# Shaping a minibinder against a polyketide cyclase

We start with a helical minibinder of 86 residues, set against a polyketide cyclase from Gammaproteobacteria.

Target sequence: MPAQMQHSIDIARSPAEVYAFITQPWHWHHWHPSSRSARALVSELAVGDSFDEEIVVQPLAPLPPSLHRETHYQVLAAAPGQHWLCRGQMRDGWLEIRYQLQPSVVGTRLTRTLTFDVGGITRLMMPLLRRRQRLLSPVALSNLKSLLEAG

Starting design: DNEHRDRVLLAVAAPFFVQLARFAGHDAELLRRYYEGFKRIFFEVQGEDGSISEREFNAALLEAARAEFGERDPELFRLVERVLNN

Predicted complex (target, then binder):
Amino acid sequence: MPAQMQHSIDIARSPAEVYAFITQPWHWHHWHPSSRSARALVSELAVGDSFDEEIVVQPLAPLPPSLHRETHYQVLAAAPGQHWLCRGQMRDGWLEIRYQLQPSVVGTRLTRTLTFDVGGITRLMMPLLRRRQRLLSPVALSNLKSLLEAG
Amino acid sequence: DNEHRDRVLLAVAAPFFVQLARFAGHDAELLRRYYEGFKRIFFEVQGEDGSISEREFNAALLEAARAEFGERDPELFRLVERVLNN
Repeated sequence: MPAQMQHSIDIARSPAEVYAFITQPWHWHHWHPSSRSARALVSELAVGDSFDEEIVVQPLAPLPPSLHRETHYQVLAAAPGQHWLCRGQMRDGWLEIRYQLQPSVVGTRLTRTLTFDVGGITRLMMPLLRRRQRLLSPVALSNLKSLLEAG
Repeated sequence: DNEHRDRVLLAVAAPFFVQLARFAGHDAELLRRYYEGFKRIFFEVQGEDGSISEREFNAALLEAARAEFGERDPELFRLVERVLNN
């Protein structure tokens, strides 16, 4: 019933560097197309900490209609340089984002798992939402790699 | 069941098309581009063994456009008819 997708990428930076950046949601809009903005009260998100994100999904991109959701997240697991898990709640659904990091010859093997479900009338759009996010996830990781490796 | 899934997908598609037509307004070329792009996405999502034909797809879109624009913007509705009928 929920959608789940997993993608991996190699980044020429240490696991500590990759972890530090990807666990700052206020930077996600720089690399993930569905993230418009995010905010938190703390600068380092550990287990039990919360943050909010405005998500904008365009299920029919490049065609115009967009969905906007405010999402409230809690961090459920945090092991610096190794893994991080958050769960976000929206008015009509939820999502989980898991990052897993392993050292590699080039630096870091990053694996991102996205799991989400929607209810009510929005559930009718699940095929379009799944299609869109499956297309965007590898693009987002490619953007992230380029961003981290340039700096 | 593919048939049930596909009928649900079509029910969602029709309101999205109405929004696309509203964005295009009376620009026939833009409306045609939106329709063609939308049709491509629908049939990609439905898949090769899908149960909805192009004829059924077009009929559903036309009916949704009639319900929304038929009285409120008859000129736009006639444009939608022209685009969907080729």

The binder's first two helices meet a target loop (Leu60 to Pro65) and a helical patch (Leu124 to Arg131). From helix 1, Leu9, Val12 and Phe16 cover the patch, while Phe16, Leu20 and Phe23 touch the loop. From helix 2, Tyr34, Phe38 and Ile41 line the loop, and Ile41, Glu44 and Val45 surround the target's Arg131.

All structures here are computed, and each change's effect is inferred from those models rather than measured. We compare every variant with the working design, the best so far.

## E3Y+A13M+F38L

The binder's Glu3 and Ala13 make no steady contact, while Phe38 rests on the target's Leu60. Together, these replacements are predicted to improve binding greatly, and this becomes our working design.

Met13 reaches the target's Leu128, which gains binder Leu9 as a neighbour and loses Phe16. Leu38 touches both Leu60 and Leu63, while Tyr3 stays clear. Better hydrophobic packing is the likely reason, though we cannot credit any single replacement.

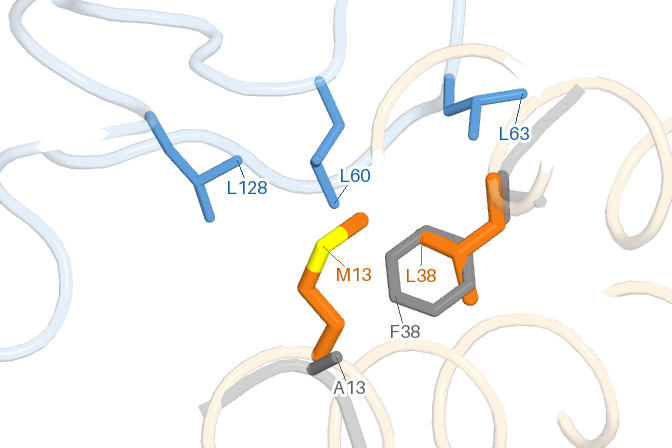
F38L and A13M with target Leu60, Leu63 and Leu128; old side chains are gray, new ones orange and target residues blue. Here and below, any dashes link polar atoms that lie close in one sampled model; a bond that most other predictions lack is treated as absent in the text.

## V12R+M13K+I41L

Binder Val12 touches the target's Leu124, Met13 touches Leu128, and Ile41 spans Leu60 and Arg131. The variant is predicted to impair binding severely, and no reliable arrangement emerges. Placing positive charges against leucines is probably costly, which leaves the milder I41L hard to judge.

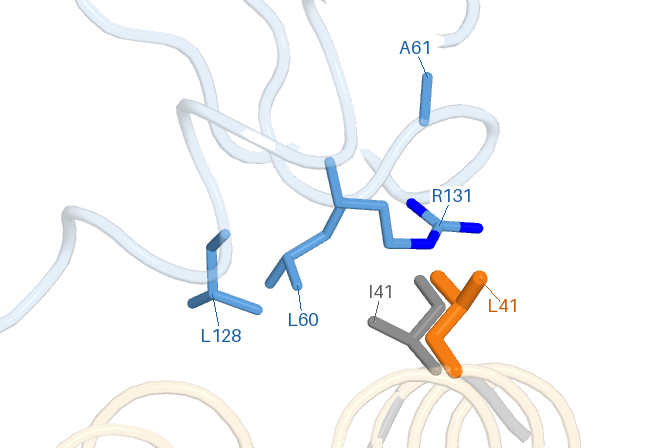
I41L, overlaid on the earlier pose, with target Leu60, Ala61, Leu128 and Arg131.

## E75R

Glu75, on binder helix 4, has no steady contact with the target. Reversing its charge leaves predicted binding essentially unchanged. The arginine makes no contact either, and we keep glutamate.

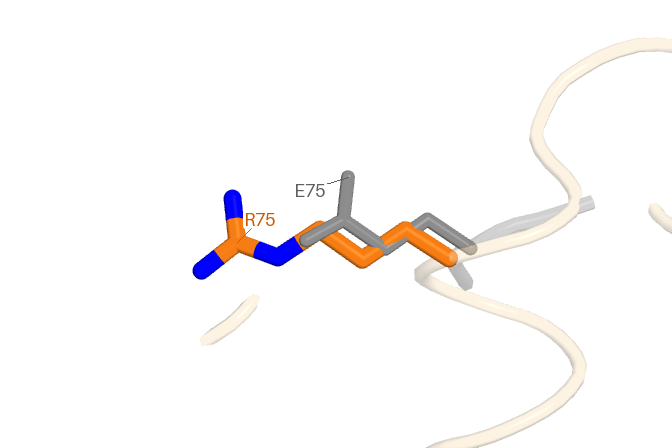
E75R, with no target residue close enough to draw.

## V12I+F23I+L38I

Here binder Val12 lies against the target's Leu124, Phe23 against Pro64, and Leu38 against Leu60 and Leu63. This combination is predicted to impair binding.

Ile12 and Ile23 retain their partners, but Ile38 only grazes the leucines. Isoleucine branches closer to the backbone and may fit this spot poorly, although the other replacements could contribute.

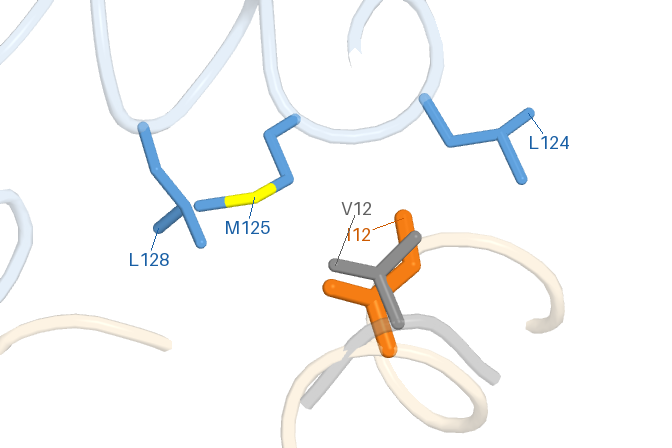
V12I with target Leu124, Met125 and Leu128.

## F16Y+Q19E+L38N

The binder's Phe16 sits among the target's Leu60, Pro65 and Met125, with Gln19 on Pro65 and Leu38 on the loop leucines. We see a large predicted impairment, and the model cannot place the binder with confidence. Each replacement adds polarity against a nonpolar surface, where shedding water would probably go unrewarded.

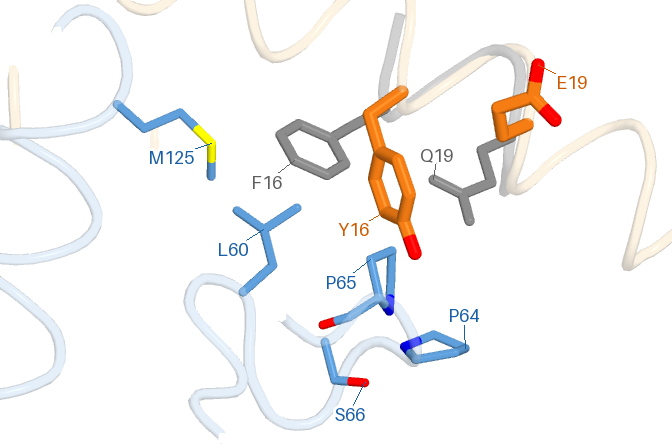
F16Y and Q19E, overlaid on the earlier pose, with target Leu60, Pro64, Pro65, Ser66 and Met125.

## F23Y+Y34D+E44Y

Binder Phe23 meets the target's Pro64, Tyr34 covers Leu63 and Pro64, and Glu44 forms a salt bridge with Arg131. Binding is predicted to be strongly impaired, with no dependable model of the complex. Aspartate puts a charge where a ring covered the loop, and Tyr44 cannot form the salt bridge. Either could be responsible.

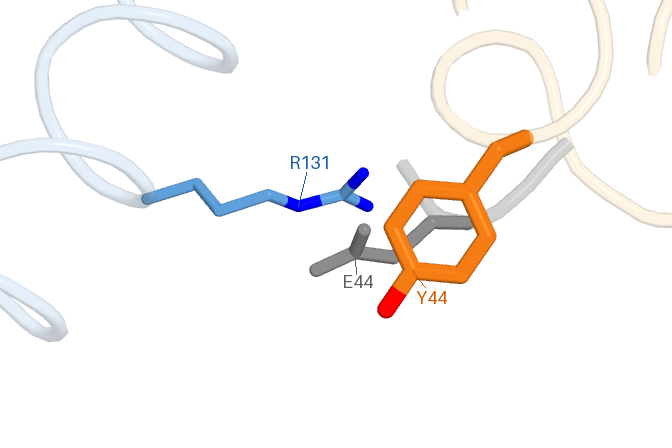
E44Y with target Arg131.

## E71R

Glu71 lies in a binder loop, off the interface. With arginine there, predicted binding stays about the same. The new side chain also finds no partner, so the working design stands.

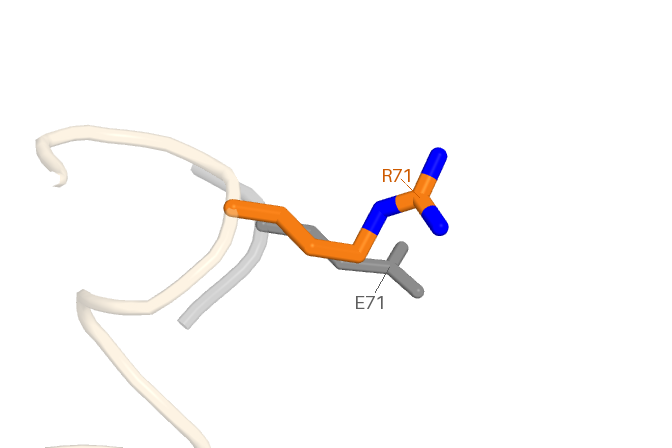
E71R, with no target residue near enough to show.

## L20Q+E44Y+V45L

The binder's Leu20 lies along the target's Leu63, Pro64 and Pro65. Glu44 pairs with Arg131, and Val45 touches Pro127 and Arg131. These replacements are predicted to impair binding sharply, leaving the binder's position uncertain. Losing both a hydrophobic loop contact and the charge pair could explain it, while V45L's share is unknown.

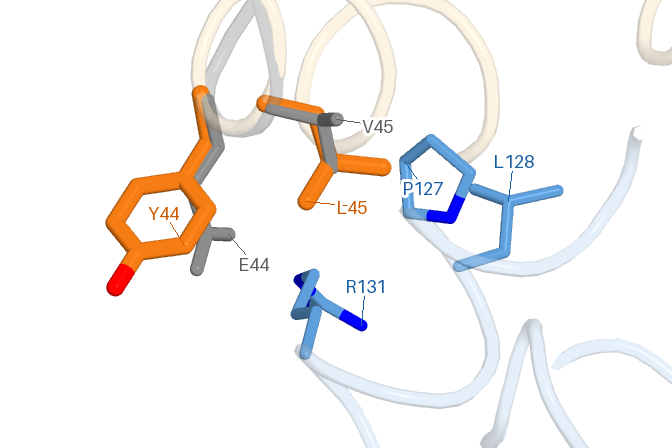
V45L and E44Y, overlaid on the earlier pose, with target Pro127, Leu128 and Arg131.

## F16L+I41P+E44R

Binder Phe16 links the target's loop to Met125, Ile41 touches Leu60 and Arg131, and Glu44 supplies the salt bridge. The prediction is heavily impaired binding, without a trustworthy pose. Leucine offers less surface than phenylalanine, proline tends to break helices, and arginine should repel Arg131, so there are several plausible causes.

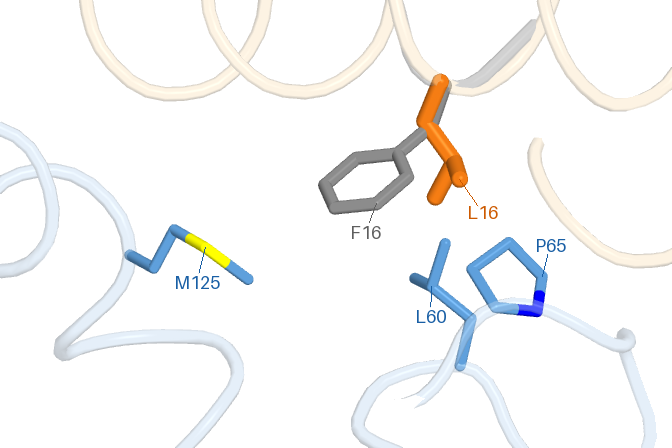
F16L, overlaid on the earlier pose, with target Leu60, Pro65 and Met125.

## L38A

Now consider binder Leu38 alone, against the target's Leu60 and Leu63. Shortening it to alanine is predicted to impair binding.

Ala38 just brushes Leu63, and although binder Met13 picks up Leu60, that apparently fails to compensate. This position seems to need enough nonpolar bulk to reach the loop.

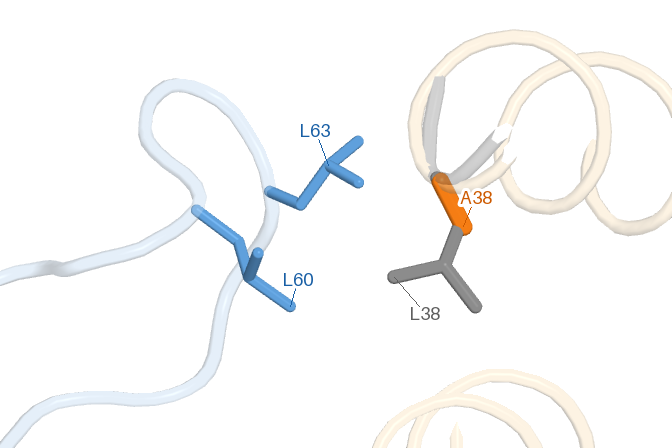
L38A with target Leu60 and Leu63.

## V8M+Q19V+E44Q

The binder's Val8 touches the target's Leu124, Gln19 touches Pro65, and Glu44 pairs with Arg131. This variant is predicted to impair binding substantially.

Met8 keeps Leu124, Val19 loses Pro65, and Gln44 still touches Arg131, through a hydrogen bond in place of the salt bridge. Glutamine preserves the shape without the charge, so charge may matter, but the accompanying replacements cloud that inference.

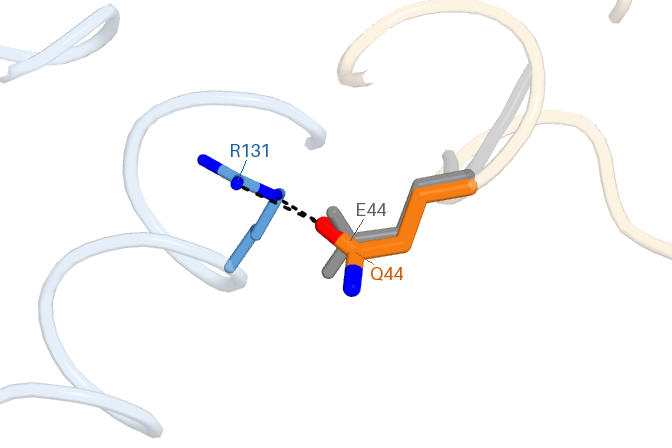
E44Q with target Arg131.

## E44W

This time only binder Glu44, the partner of the target's Arg131, changes. Tryptophan is predicted to impair binding severely, and no convincing complex forms in the model. Aromatic rings can stack on arginine, but here the lost charge, the added bulk or both seem to outweigh any such benefit.

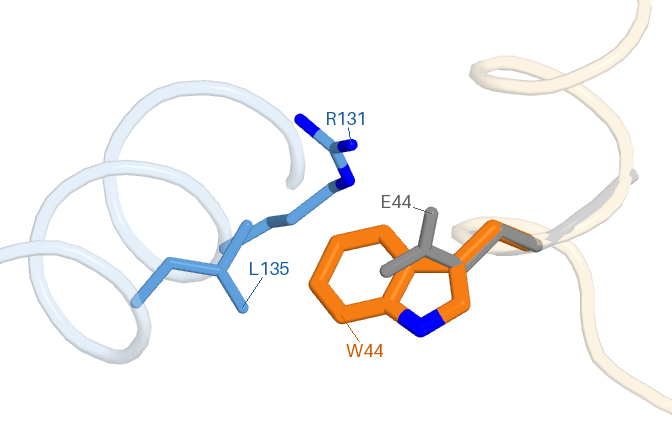
E44W, overlaid on the earlier pose, with target Arg131 and Leu135.

## E44D

The same binder glutamate, paired with the target's Arg131, now becomes the shorter aspartate. Predicted binding hardly moves. Asp44 retains both the contact and the salt bridge, suggesting that charge matters more than exact length. We stay with Glu44.

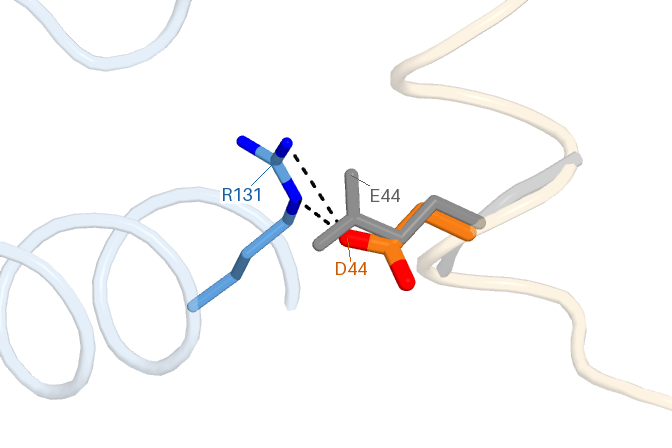
E44D with target Arg131.

## L20Y

Binder Leu20 runs along the target's Leu63, Pro64 and Pro65. Tyrosine here is predicted to improve binding, and we carry it into the working design.

Tyr20 touches only Pro64, which binder Phe23 no longer meets, and binder Tyr34 gains a hydrogen bond to the Pro64 backbone. Aromatic rings often sit well against proline, so that pairing and the new bond may explain the gain.

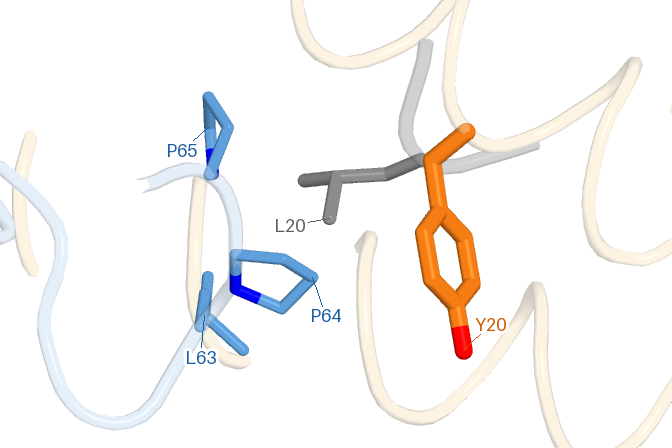
L20Y with target Leu63, Pro64 and Pro65.

## F16N+L38A+V45I

In the updated design, Phe16 touches the target's Leu60, Pro65 and Met125, Leu38 touches Leu60, and Val45 meets Pro127 and Arg131. A large impairment of binding is predicted, and the binder has no reliable placement. L38A was already unfavourable alone, and a small, polar Asn16 probably strips away more hydrophobic packing. We cannot separate out V45I.

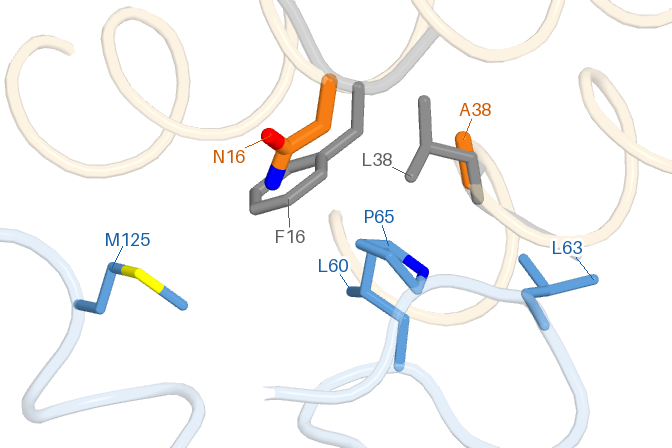
F16N and L38A, overlaid on the earlier pose, with target Leu60, Leu63, Pro65 and Met125.

## E44L

Binder Glu44 still holds its salt bridge to the target's Arg131. Replacing it with leucine is predicted to impair binding greatly.

The binder shifts, and Leu44 makes only glancing contact with Arg131. Binder Ile41 loses that arginine too, and Tyr34 loses its backbone hydrogen bond. Since leucine is close to glutamate in size, the charge pair probably helps hold the whole interface in position.

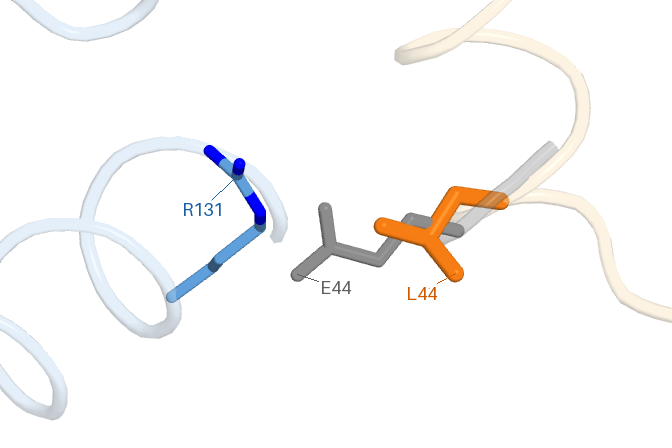
E44L with target Arg131.

## E3Y+A13M+L20Y+F38L

The best design overall carries these four replacements. Its interface is confidently modelled, and it is predicted to bind far better than the start.

Final design: DNYHRDRVLLAVMAPFFVQYARFAGHDAELLRRYYEGLKRIFFEVQGEDGSISEREFNAALLEAARAEFGERDPELFRLVERVLNN

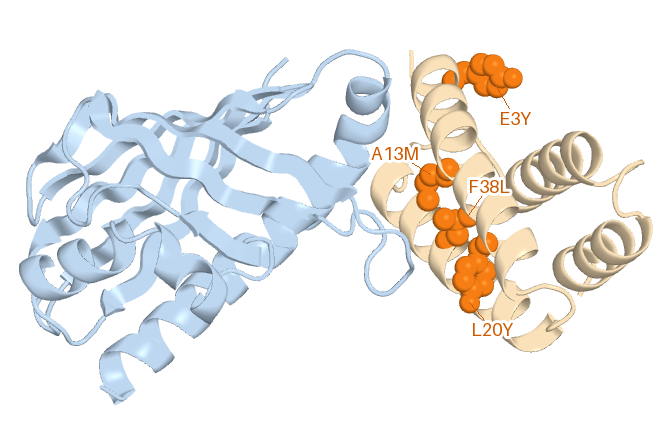
The final complex, with the target pale blue, the binder pale orange and side chains that differ from the start as orange spheres.

So what does this target want? The predictions favor a broad hydrophobic face with a well-placed acid. Binder Leu9, Val12 and Met13 cover the target's Leu124, Met125 and Leu128, while Phe16 joins that patch to the loop. Ile41 and Val45 add nonpolar contact beside Arg131. Most of this evidence comes from contacts and combined replacements.

Single replacements speak more clearly. They favor tyrosine over leucine at binder position 20, where it shares the target's Pro64 with Tyr34, and leucine over alanine at 38. At 44, they favor glutamate or aspartate facing Arg131. Binder Arg40 also lies near that arginine, a possible repulsion that remains untested.

The predictions argue against removing the negative charge at 44, shrinking position 38, or putting polar groups against the target's leucines. Reversing the distant charges at binder positions 71 and 75 makes little predicted difference.